# Reshaping a nanobody against a bacterial SnoaL-like domain-containing protein

Target sequence: MSTEQLMQRFAAALETDISILKELCSENCKLWHSNDNVWMEQRPALEAFMVAQQAGMIPKFDEVRTMATANGFLAQTSLTMPKIGKIHALQLMTVKDGRISSIEEYIGPEMDLAARLAEA

Starting nanobody sequence: QVQLVESGGGLVQAGGSLRLSCAASERSDSIDAMGWFRQAPGKEREFVAAINLEDGSPDYADSVKGRFTISRDNNKNTISLQMNSLKPEDTAVYYCAAVRGDVFFLFFFAELHWGQGTQVTVSS

Predicted starting complex, target first:
Amino acid sequence: MSTEQLMQRFAAALETDISILKELCSENCKLWHSNDNVWMEQRPALEAFMVAQQAGMIPKFDEVRTMATANGFLAQTSLTMPKIGKIHALQLMTVKDGRISSIEEYIGPEMDLAARLAEA
Amino acid sequence: QVQLVESGGGLVQAGGSLRLSCAASERSDSIDAMGWFRQAPGKEREFVAAINLEDGSPDYADSVKGRFTISRDNNKNTISLQMNSLKPEDTAVYYCAAVRGDVFFLFFFAELHWGQGTQVTVSS
């Protein structure tokens, strides 16, 4: 599968059916989060996401954008969670042999920087 | 710690019915969704049904739509799966799952809890 096809199907999976990632990702796909700097197996996280999405717990994304990179593609995503508020995230996908082999996820909470600077 | 207890599995003739139940421990007050997965021998675990515990909205795998009904009992954190018109291909171990949504990362939930599984066997 070409990187362009992977990018299109990845964005569609986020909106409709995350289980499509089982086809897009290698069995040994690794997942990393900036919050704790830990690598883990992607498949258990995908299973948790599937349950949450099927139960209507994942709100619609405010923004989903993708762009190609030298080694795969990235996604820039934003959504508003009921309990933790609006977040902006970037997922960096490494592609090998037509499949996603790793995902590195950077997550930033939205904050009002002008208000914070005014308090200084 | 969330603990899930499944019941209602068994042996049934094709065309018959079974009702599965799954009770979450009363120590869990942050479960946002519950559902069922199933796994037949030599196959990957597959989604069957899920229910949002806040609003009661159900969702189903295409293979079970119209035959299976998921429902909730908010008073006891219990969900049920009514399985009608059972077919031999429904034979599997059925696992209850619960999702806590108080920590969320896009590709990582802090906790996904599984039950022990209950065997459903549909004879032809």

The site centres on a helical stretch of the target from Arg43 to Ala55, the following loop with Gly56 and Met57, and strand residues including His33, Gln91 and Glu105. Numbering is sequential along each chain, without an antibody scheme. Every structure and binding effect described here is computed rather than measured.

Each mutant is compared with the parent sequence, meaning the best design so far. Replacements are always in the binder.

## D32K and V99L

Asp32 in CDR1 touches target Met57 and forms a salt bridge with Lys83, while Val99 in CDR3 meets target Val51. How do D32K and V99L alter recognition?

Result: Predicted recognition improves, and both replacements are kept. Leu99 reaches target Ala48, Val51, Ala52 and Met57. Lys32 still touches Met57 but faces the like charge of target Lys83. Broader hydrophobic packing may outweigh that repulsion.

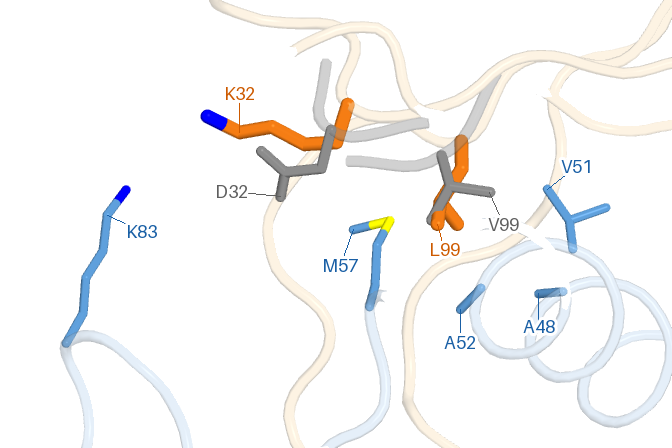
V99L and D32K, with old side chains gray, new ones orange, and target Ala48, Val51, Ala52, Met57 and Lys83 blue. The close-ups each come from a single predicted structure, whose polar contacts are dashed; a bond that most other predictions lack is treated as absent in the text.

## S57Y and A110P

Ser57 in CDR2 has no steady partner, and Ala110 in CDR3 grazes target Ala48. Is there any binding benefit from S57Y with A110P?

Result: Yes, a predicted benefit, and both join the parent sequence. Tyr57 lies against target Ala55 and Gly56, while Pro110 still only grazes Ala48. Binder Phe109 gains target Ala52 and Ile58. Added surface or a stiffer CDR3 could be responsible.

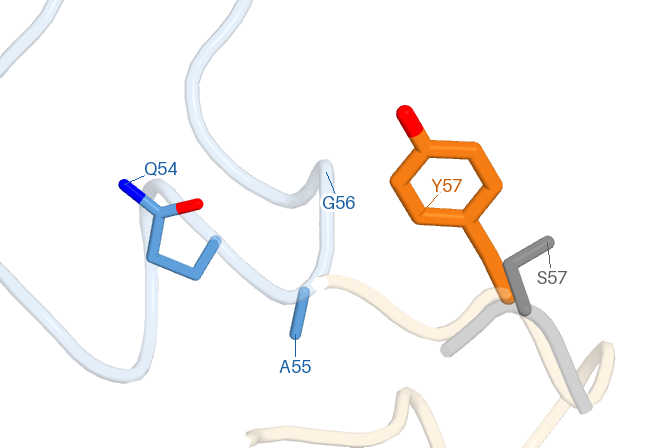
S57Y beside target Gln54, Ala55 and Gly56.

## L99P and F107M

Leu99 now rests on target Ala52 and Met57. Phe107 in CDR3 nestles among target residues including Phe10, Leu14, Leu21, Leu31 and Phe49, with a backbone hydrogen bond to His33. Would L99P with F107M make a stronger or weaker candidate?

Result: Much weaker, by prediction. The binder shifts, Pro99 meets target Val51, and Met107 makes only glancing contacts. Losing the buried ring probably hurts, and proline may distort the loop.

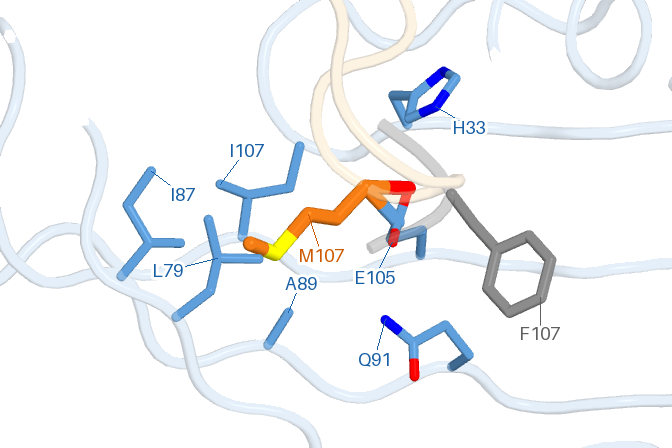
F107M near target His33, Gln91 and Glu105, with the old binder laid onto the new pose.

## N52T and E111W

Asn52 in CDR2 touches target Ala55 and hydrogen-bonds to its backbone. Glu111 in CDR3 meets target Pro44. What do N52T and E111W do to recognition?

Result: Predicted recognition worsens sharply, and no reliable binding arrangement emerges. Threonine may be too short to keep the hydrogen bond, or tryptophan too bulky for its place.

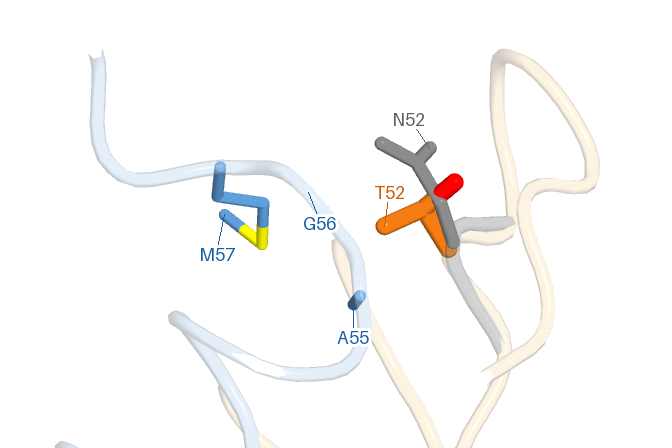
N52T laid onto the parent's pose, near target Ala55, Gly56 and Met57.

## Y57F and F109Y

Tyr57 covers target Ala55 and Gly56, and Phe109 in CDR3 contacts target Ala48, Phe49, Ala52 and Ile58. Does binding benefit from Y57F and F109Y?

Result: Neither benefit nor harm is predicted, so the parent sequence stays. Tyr109 keeps the same partners, while Phe57 loses steady contact. This suggests that the packing at binder position 57 is dispensable here.

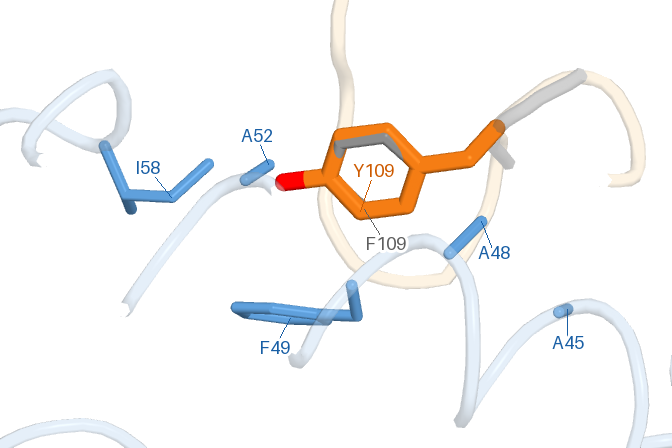
F109Y among target Ala48, Phe49, Ala52 and Ile58.

## D59Q and L106K

Asp59 in CDR2 touches target Gln54. Leu106 in CDR3 sits among target Leu14, Phe49, Phe61, Thr77 and Gln91. Is the D59Q, L106K mutant a stronger or weaker candidate?

Result: Weaker, as modelled. In a shifted pose, Gln59 adds target Ala55, but Lys106 finds no lasting partner. A charged side chain probably suits leucine's largely nonpolar surroundings poorly.

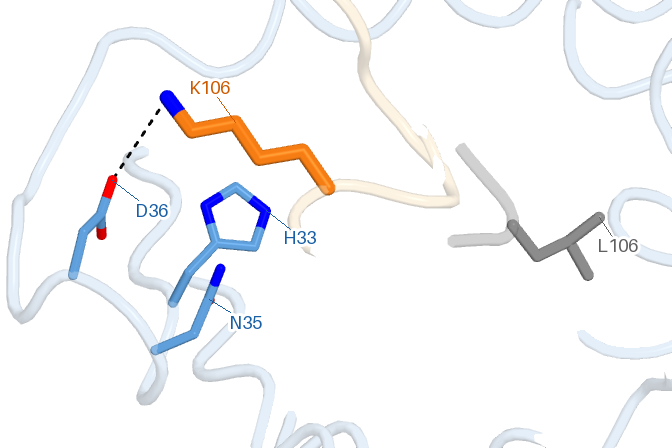
L106K near target His33, Asn35 and Asp36, with the old binder laid onto the new pose.

## N52Y and L99V

Asn52 bonds to the backbone of target Ala55, and Leu99 contacts target Ala52 and Met57. How does recognition respond to N52Y and L99V?

Result: It is predicted to worsen greatly, with no dependable placement of the binder. Valine was accommodated in the starting design, so suspicion falls mainly on exchanging a small amide for a large ring.

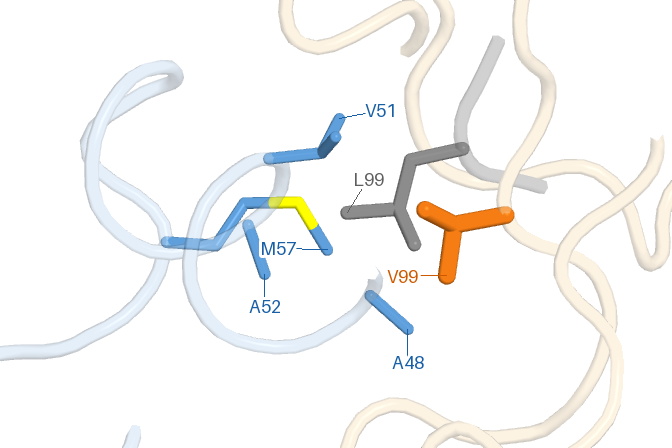
L99V beside target Ala48, Val51, Ala52 and Met57.

## N52M and F107W

Asn52 holds target Ala55, while Phe107 occupies the hydrophobic pocket around target Leu14 and Phe49. Is anything gained from N52M and F107W?

Result: Nothing; the pair is a large predicted liability, leaving the pose uncertain. Methionine cannot reproduce the amide's hydrogen bonding, and tryptophan may overfill the pocket.

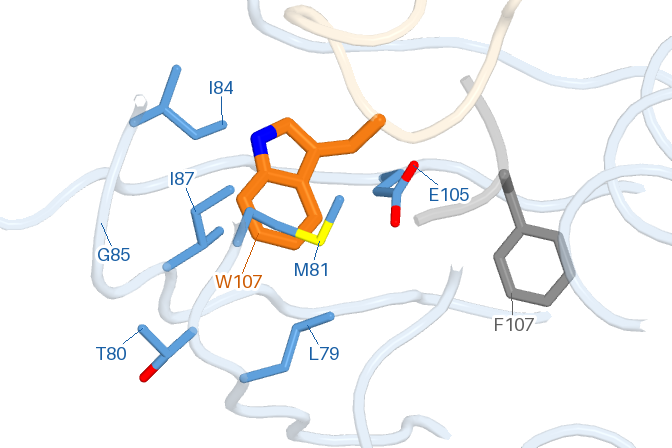
F107W laid onto the parent's pose, near target Leu79, Met81, Ile84 and Ile87.

## L106H and F108S

Leu106 leans on target Phe49 and Phe61, among others. Phe108 in CDR3 meets target His33 through packing and a backbone hydrogen bond. Would L106H and F108S strengthen or weaken the candidate?

Result: They are expected to weaken it. The binder moves, His106 hydrogen-bonds to target Glu105, and Ser108 has no stable contact. The new polar bond apparently fails to repay the lost hydrophobic packing.

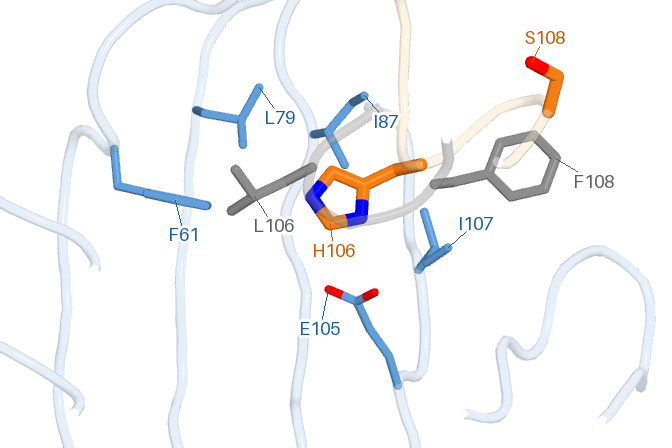
L106H and F108S near target Phe61 and Glu105, with the old binder laid onto the new pose.

## Y57I, D59V and D102N

Tyr57 contacts target Ala55 and Gly56, Asp59 meets target Gln54, and Asp102 in CDR3 brushes target Lys83. How do Y57I, D59V and D102N affect recognition?

Result: Computed recognition is far poorer. Val59 keeps target Gln54, but Ile57 and Asn102 lack steady partners, and framework Glu44 loses its salt bridge to target Arg43. Branched residues in CDR2 might disturb how the binder sits, though the local contacts hardly explain so large a loss.

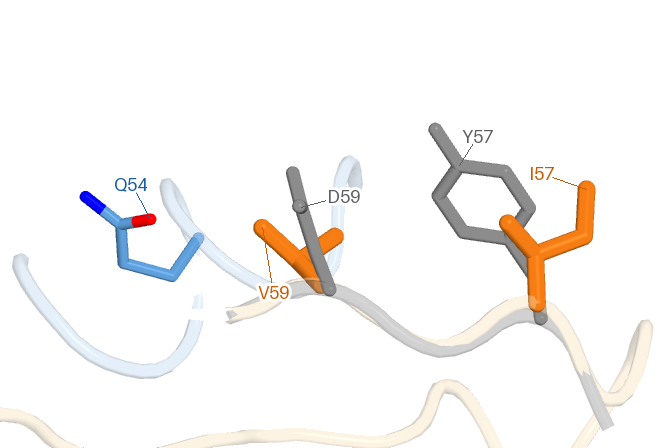
D59V and Y57I near target Gln54, with the old binder laid onto the new pose.

## N52K, L106Y and F107A

Asn52 bonds to target Ala55, while Leu106 and Phe107 share target Leu14, Phe49 and Gln91. Do N52K, L106Y and F107A offer any binding benefit?

Result: None. The predicted penalty is severe, and no trustworthy complex emerges. Removing both the amide and the buried ring plausibly loosens separate anchors, but the replacements cannot be judged individually.

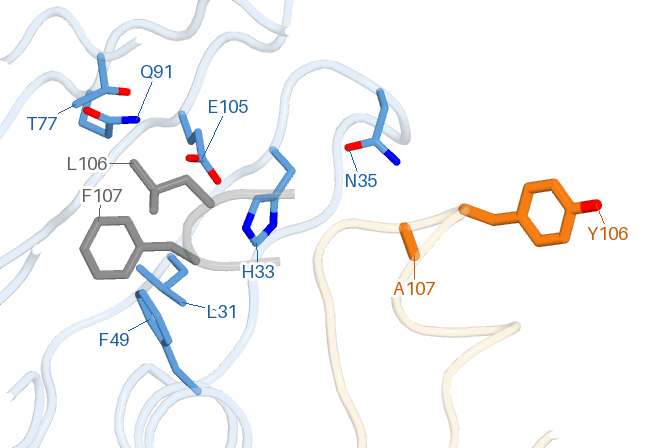
F107A and L106Y laid onto the parent's pose, near target Leu31, His33, Phe49 and Gln91.

## F104V and L112Y

In CDR3, Phe104 skims target Met81, Ile84 and Ile87, and Leu112 fits against target Glu47, Ala48 and Val51. Do F104V and L112Y give a stronger or weaker candidate?

Result: Weaker, the prediction suggests. Val104 settles on target Ile84, while Tyr112 meets target Pro44, Ala45 and Ala48. The larger ring may fit leucine's spot on the helix poorly.

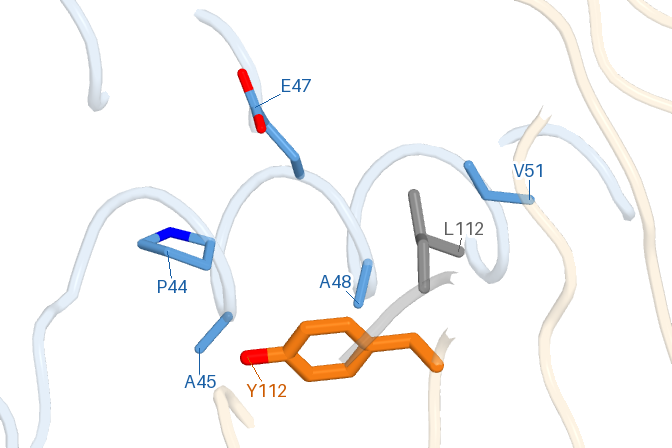
L112Y beside target Pro44, Ala45, Glu47, Ala48 and Val51.

## N52F and D102Q

Asn52 hydrogen-bonds to target Ala55, whereas Asp102 scarcely reaches target Lys83. How do N52F and D102Q change recognition?

Result: Modelled recognition deteriorates badly, without a credible pose. Since Asp102 makes so little contact, the likelier cause is Phe52, whose side chain cannot supply the hydrogen bond.

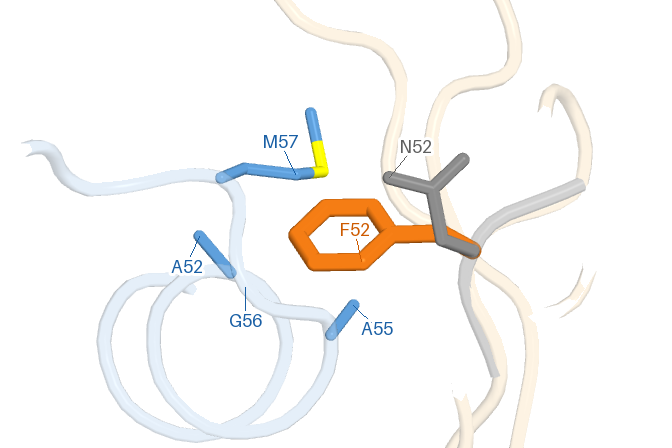
N52F laid onto the parent's pose, near target Ala52, Ala55, Gly56 and Met57.

## F107G and F108P

Phe107 fills the hydrophobic pocket, and both it and Phe108 make backbone hydrogen bonds to target His33. Does binding gain from F107G and F108P?

Result: No, they are a major predicted liability. Gly107 merely brushes target Asn35 and Asp36, and Pro108 has no steady partner. Neighbouring Leu106 and Phe109 in the binder also lose contacts, suggesting that the loop rearranges.

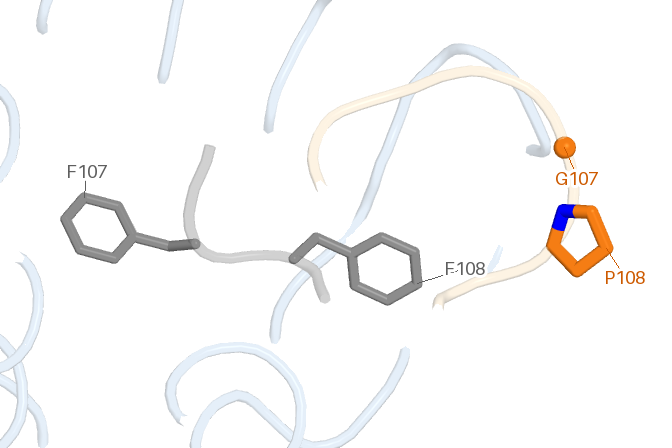
F107G and F108P, with the old binder laid onto the new pose and no target residue close enough to draw.

## P58S, F105G and F109R

Pro58 in CDR2 grazes target Gln54. In CDR3, Phe105 contacts target Ile84, Ile87 and Ile107, and Phe109 contacts target Ala48, Phe49, Ala52 and Ile58. Would P58S, F105G and F109R yield a stronger or weaker candidate?

Result: Stronger, by prediction, and this mutant becomes the parent sequence. Arg109 forms a salt bridge with target Asp36, hydrogen-bonds to the backbone of Val38, and lies against Val38 and Met40. Ser58 and Gly105 touch the target only lightly. Framework Glu44 gains a salt bridge to target Lys22, and binder Asp59 a backbone hydrogen bond with target Gln54. These polar links may outweigh the lost aromatic packing, though no single replacement can be credited.

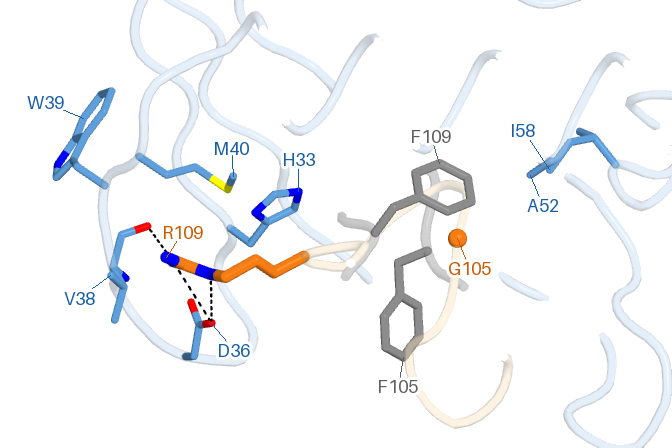
F109R and F105G near target His33, Asp36, Val38 and Met40.

## R100T, L106F and F108P

In CDR3, Arg100 has no steady partner, Leu106 now contacts target Phe49 and Phe61, and Phe108 only skims target His33. How do R100T, L106F and F108P alter recognition?

Result: Predicted recognition is essentially unchanged, so the parent sequence stays. Phe106 reaches target Leu21, Leu31, Ala45, Leu46 and Phe49, with a backbone hydrogen bond to His33. Thr100 and Pro108 make no lasting contact. The added packing may be offset by loss of the salt bridge from binder Glu44 to target Lys22.

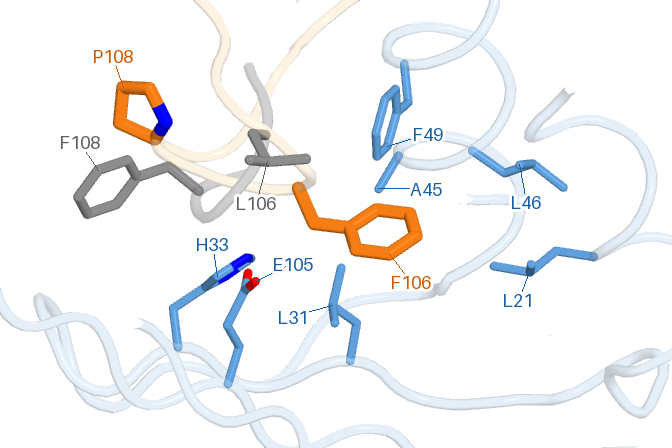
L106F and F108P near target Leu21, Leu31, His33 and Phe49, with the old binder laid onto the new pose.

## A50S, I51R and L112F

In CDR2, Ala50 meets target Val51 and Gln54, and Ile51 brushes target Ala55. Leu112 rests on target Glu47, Ala48 and Val51. Is there a benefit from A50S, I51R and L112F?

Result: None; predicted binding suffers greatly, and the binder cannot be placed with confidence. This isoleucine usually points into a nanobody's core, so arginine may disrupt CDR2. Phe112 could also crowd the target helix.

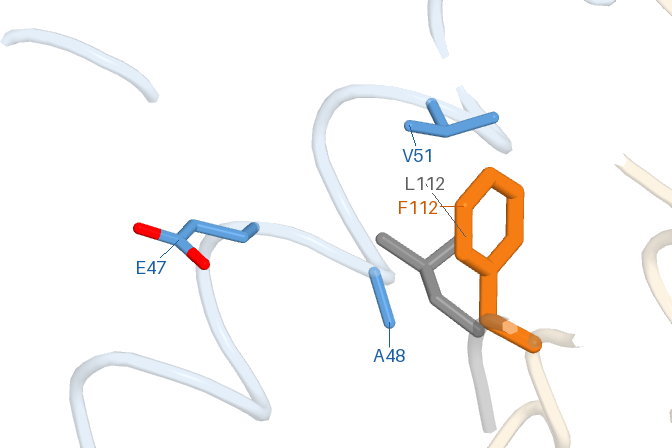
L112F beside target Glu47, Ala48 and Val51.

## D59Y and P110M

Asp59 touches target Gln54 and shares a backbone hydrogen bond with it, while Pro110 rests on target Ala45. Is the D59Y, P110M mutant a stronger or weaker candidate?

Result: Weaker, as computed. Tyr59 moves to target Ala55 and Gly56, and Met110 to target Ala48 and Ala52. The bond to target Gln54 and the salt bridge to target Lys22 disappear, perhaps costing more than the new packing returns.

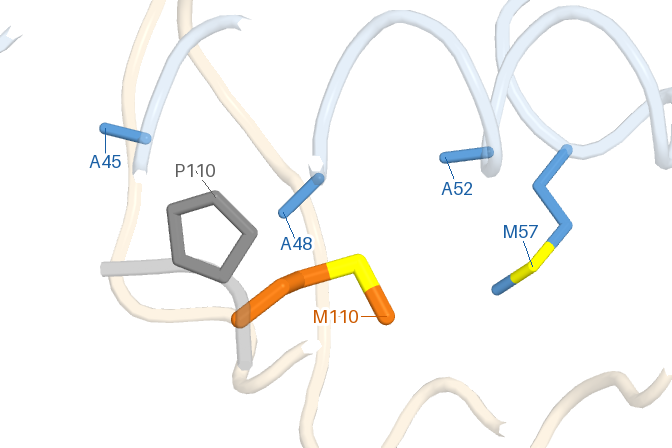
P110M near target Ala45, Ala48, Ala52 and Met57.

## The design with D32K, S57Y, P58S, V99L, F105G, F109R and A110P

The best design overall carries these replacements. It is predicted to be a far better binder than the starting nanobody, with moderate confidence in its modelled interface.

Final sequence: QVQLVESGGGLVQAGGSLRLSCAASERSDSIKAMGWFRQAPGKEREFVAAINLEDGYSDYADSVKGRFTISRDNNKNTISLQMNSLKPEDTAVYYCAALRGDVFGLFFRPELHWGQGTQVTVSS

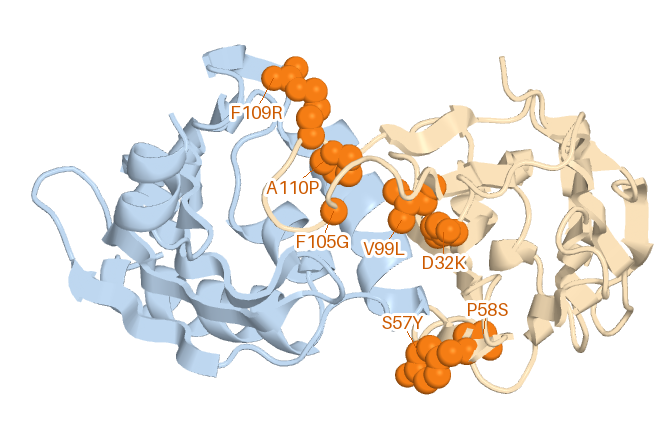
The whole final complex, with the target pale blue, the binder pale orange and side chains that differ from the start as orange spheres.

## What this target wants from a binder

The predictions favor hydrophobic cover along the target helix around Ala48 and Val51, supplied by binder Leu99 and Leu112 with framework Phe37 and Phe47. At the helix end, they favor binder Asn52 and Asp59, which hydrogen-bond to the target backbone at Ala55 and Gln54. Every mutant lacking Asn52 loses a reliable pose, although each carries other replacements too.

In CDR3, they favor leucine or phenylalanine at 106 and phenylalanine at 107, though the latter is tested only before its pocket contacts recede in the final design. Complementary charges complete the interface: binder Arg109 with target Asp36, binder Glu44 with target Lys22 and Arg43, and binder Arg45 with target Glu47.

The predictions disfavor mutants that replace binder Asn52, Asp59 or Phe107, or that put polar or charged side chains at 106, proline at 99, arginine at 51 or aromatic rings at 112. Because the replacements always come in groups, each of these preferences remains an inference.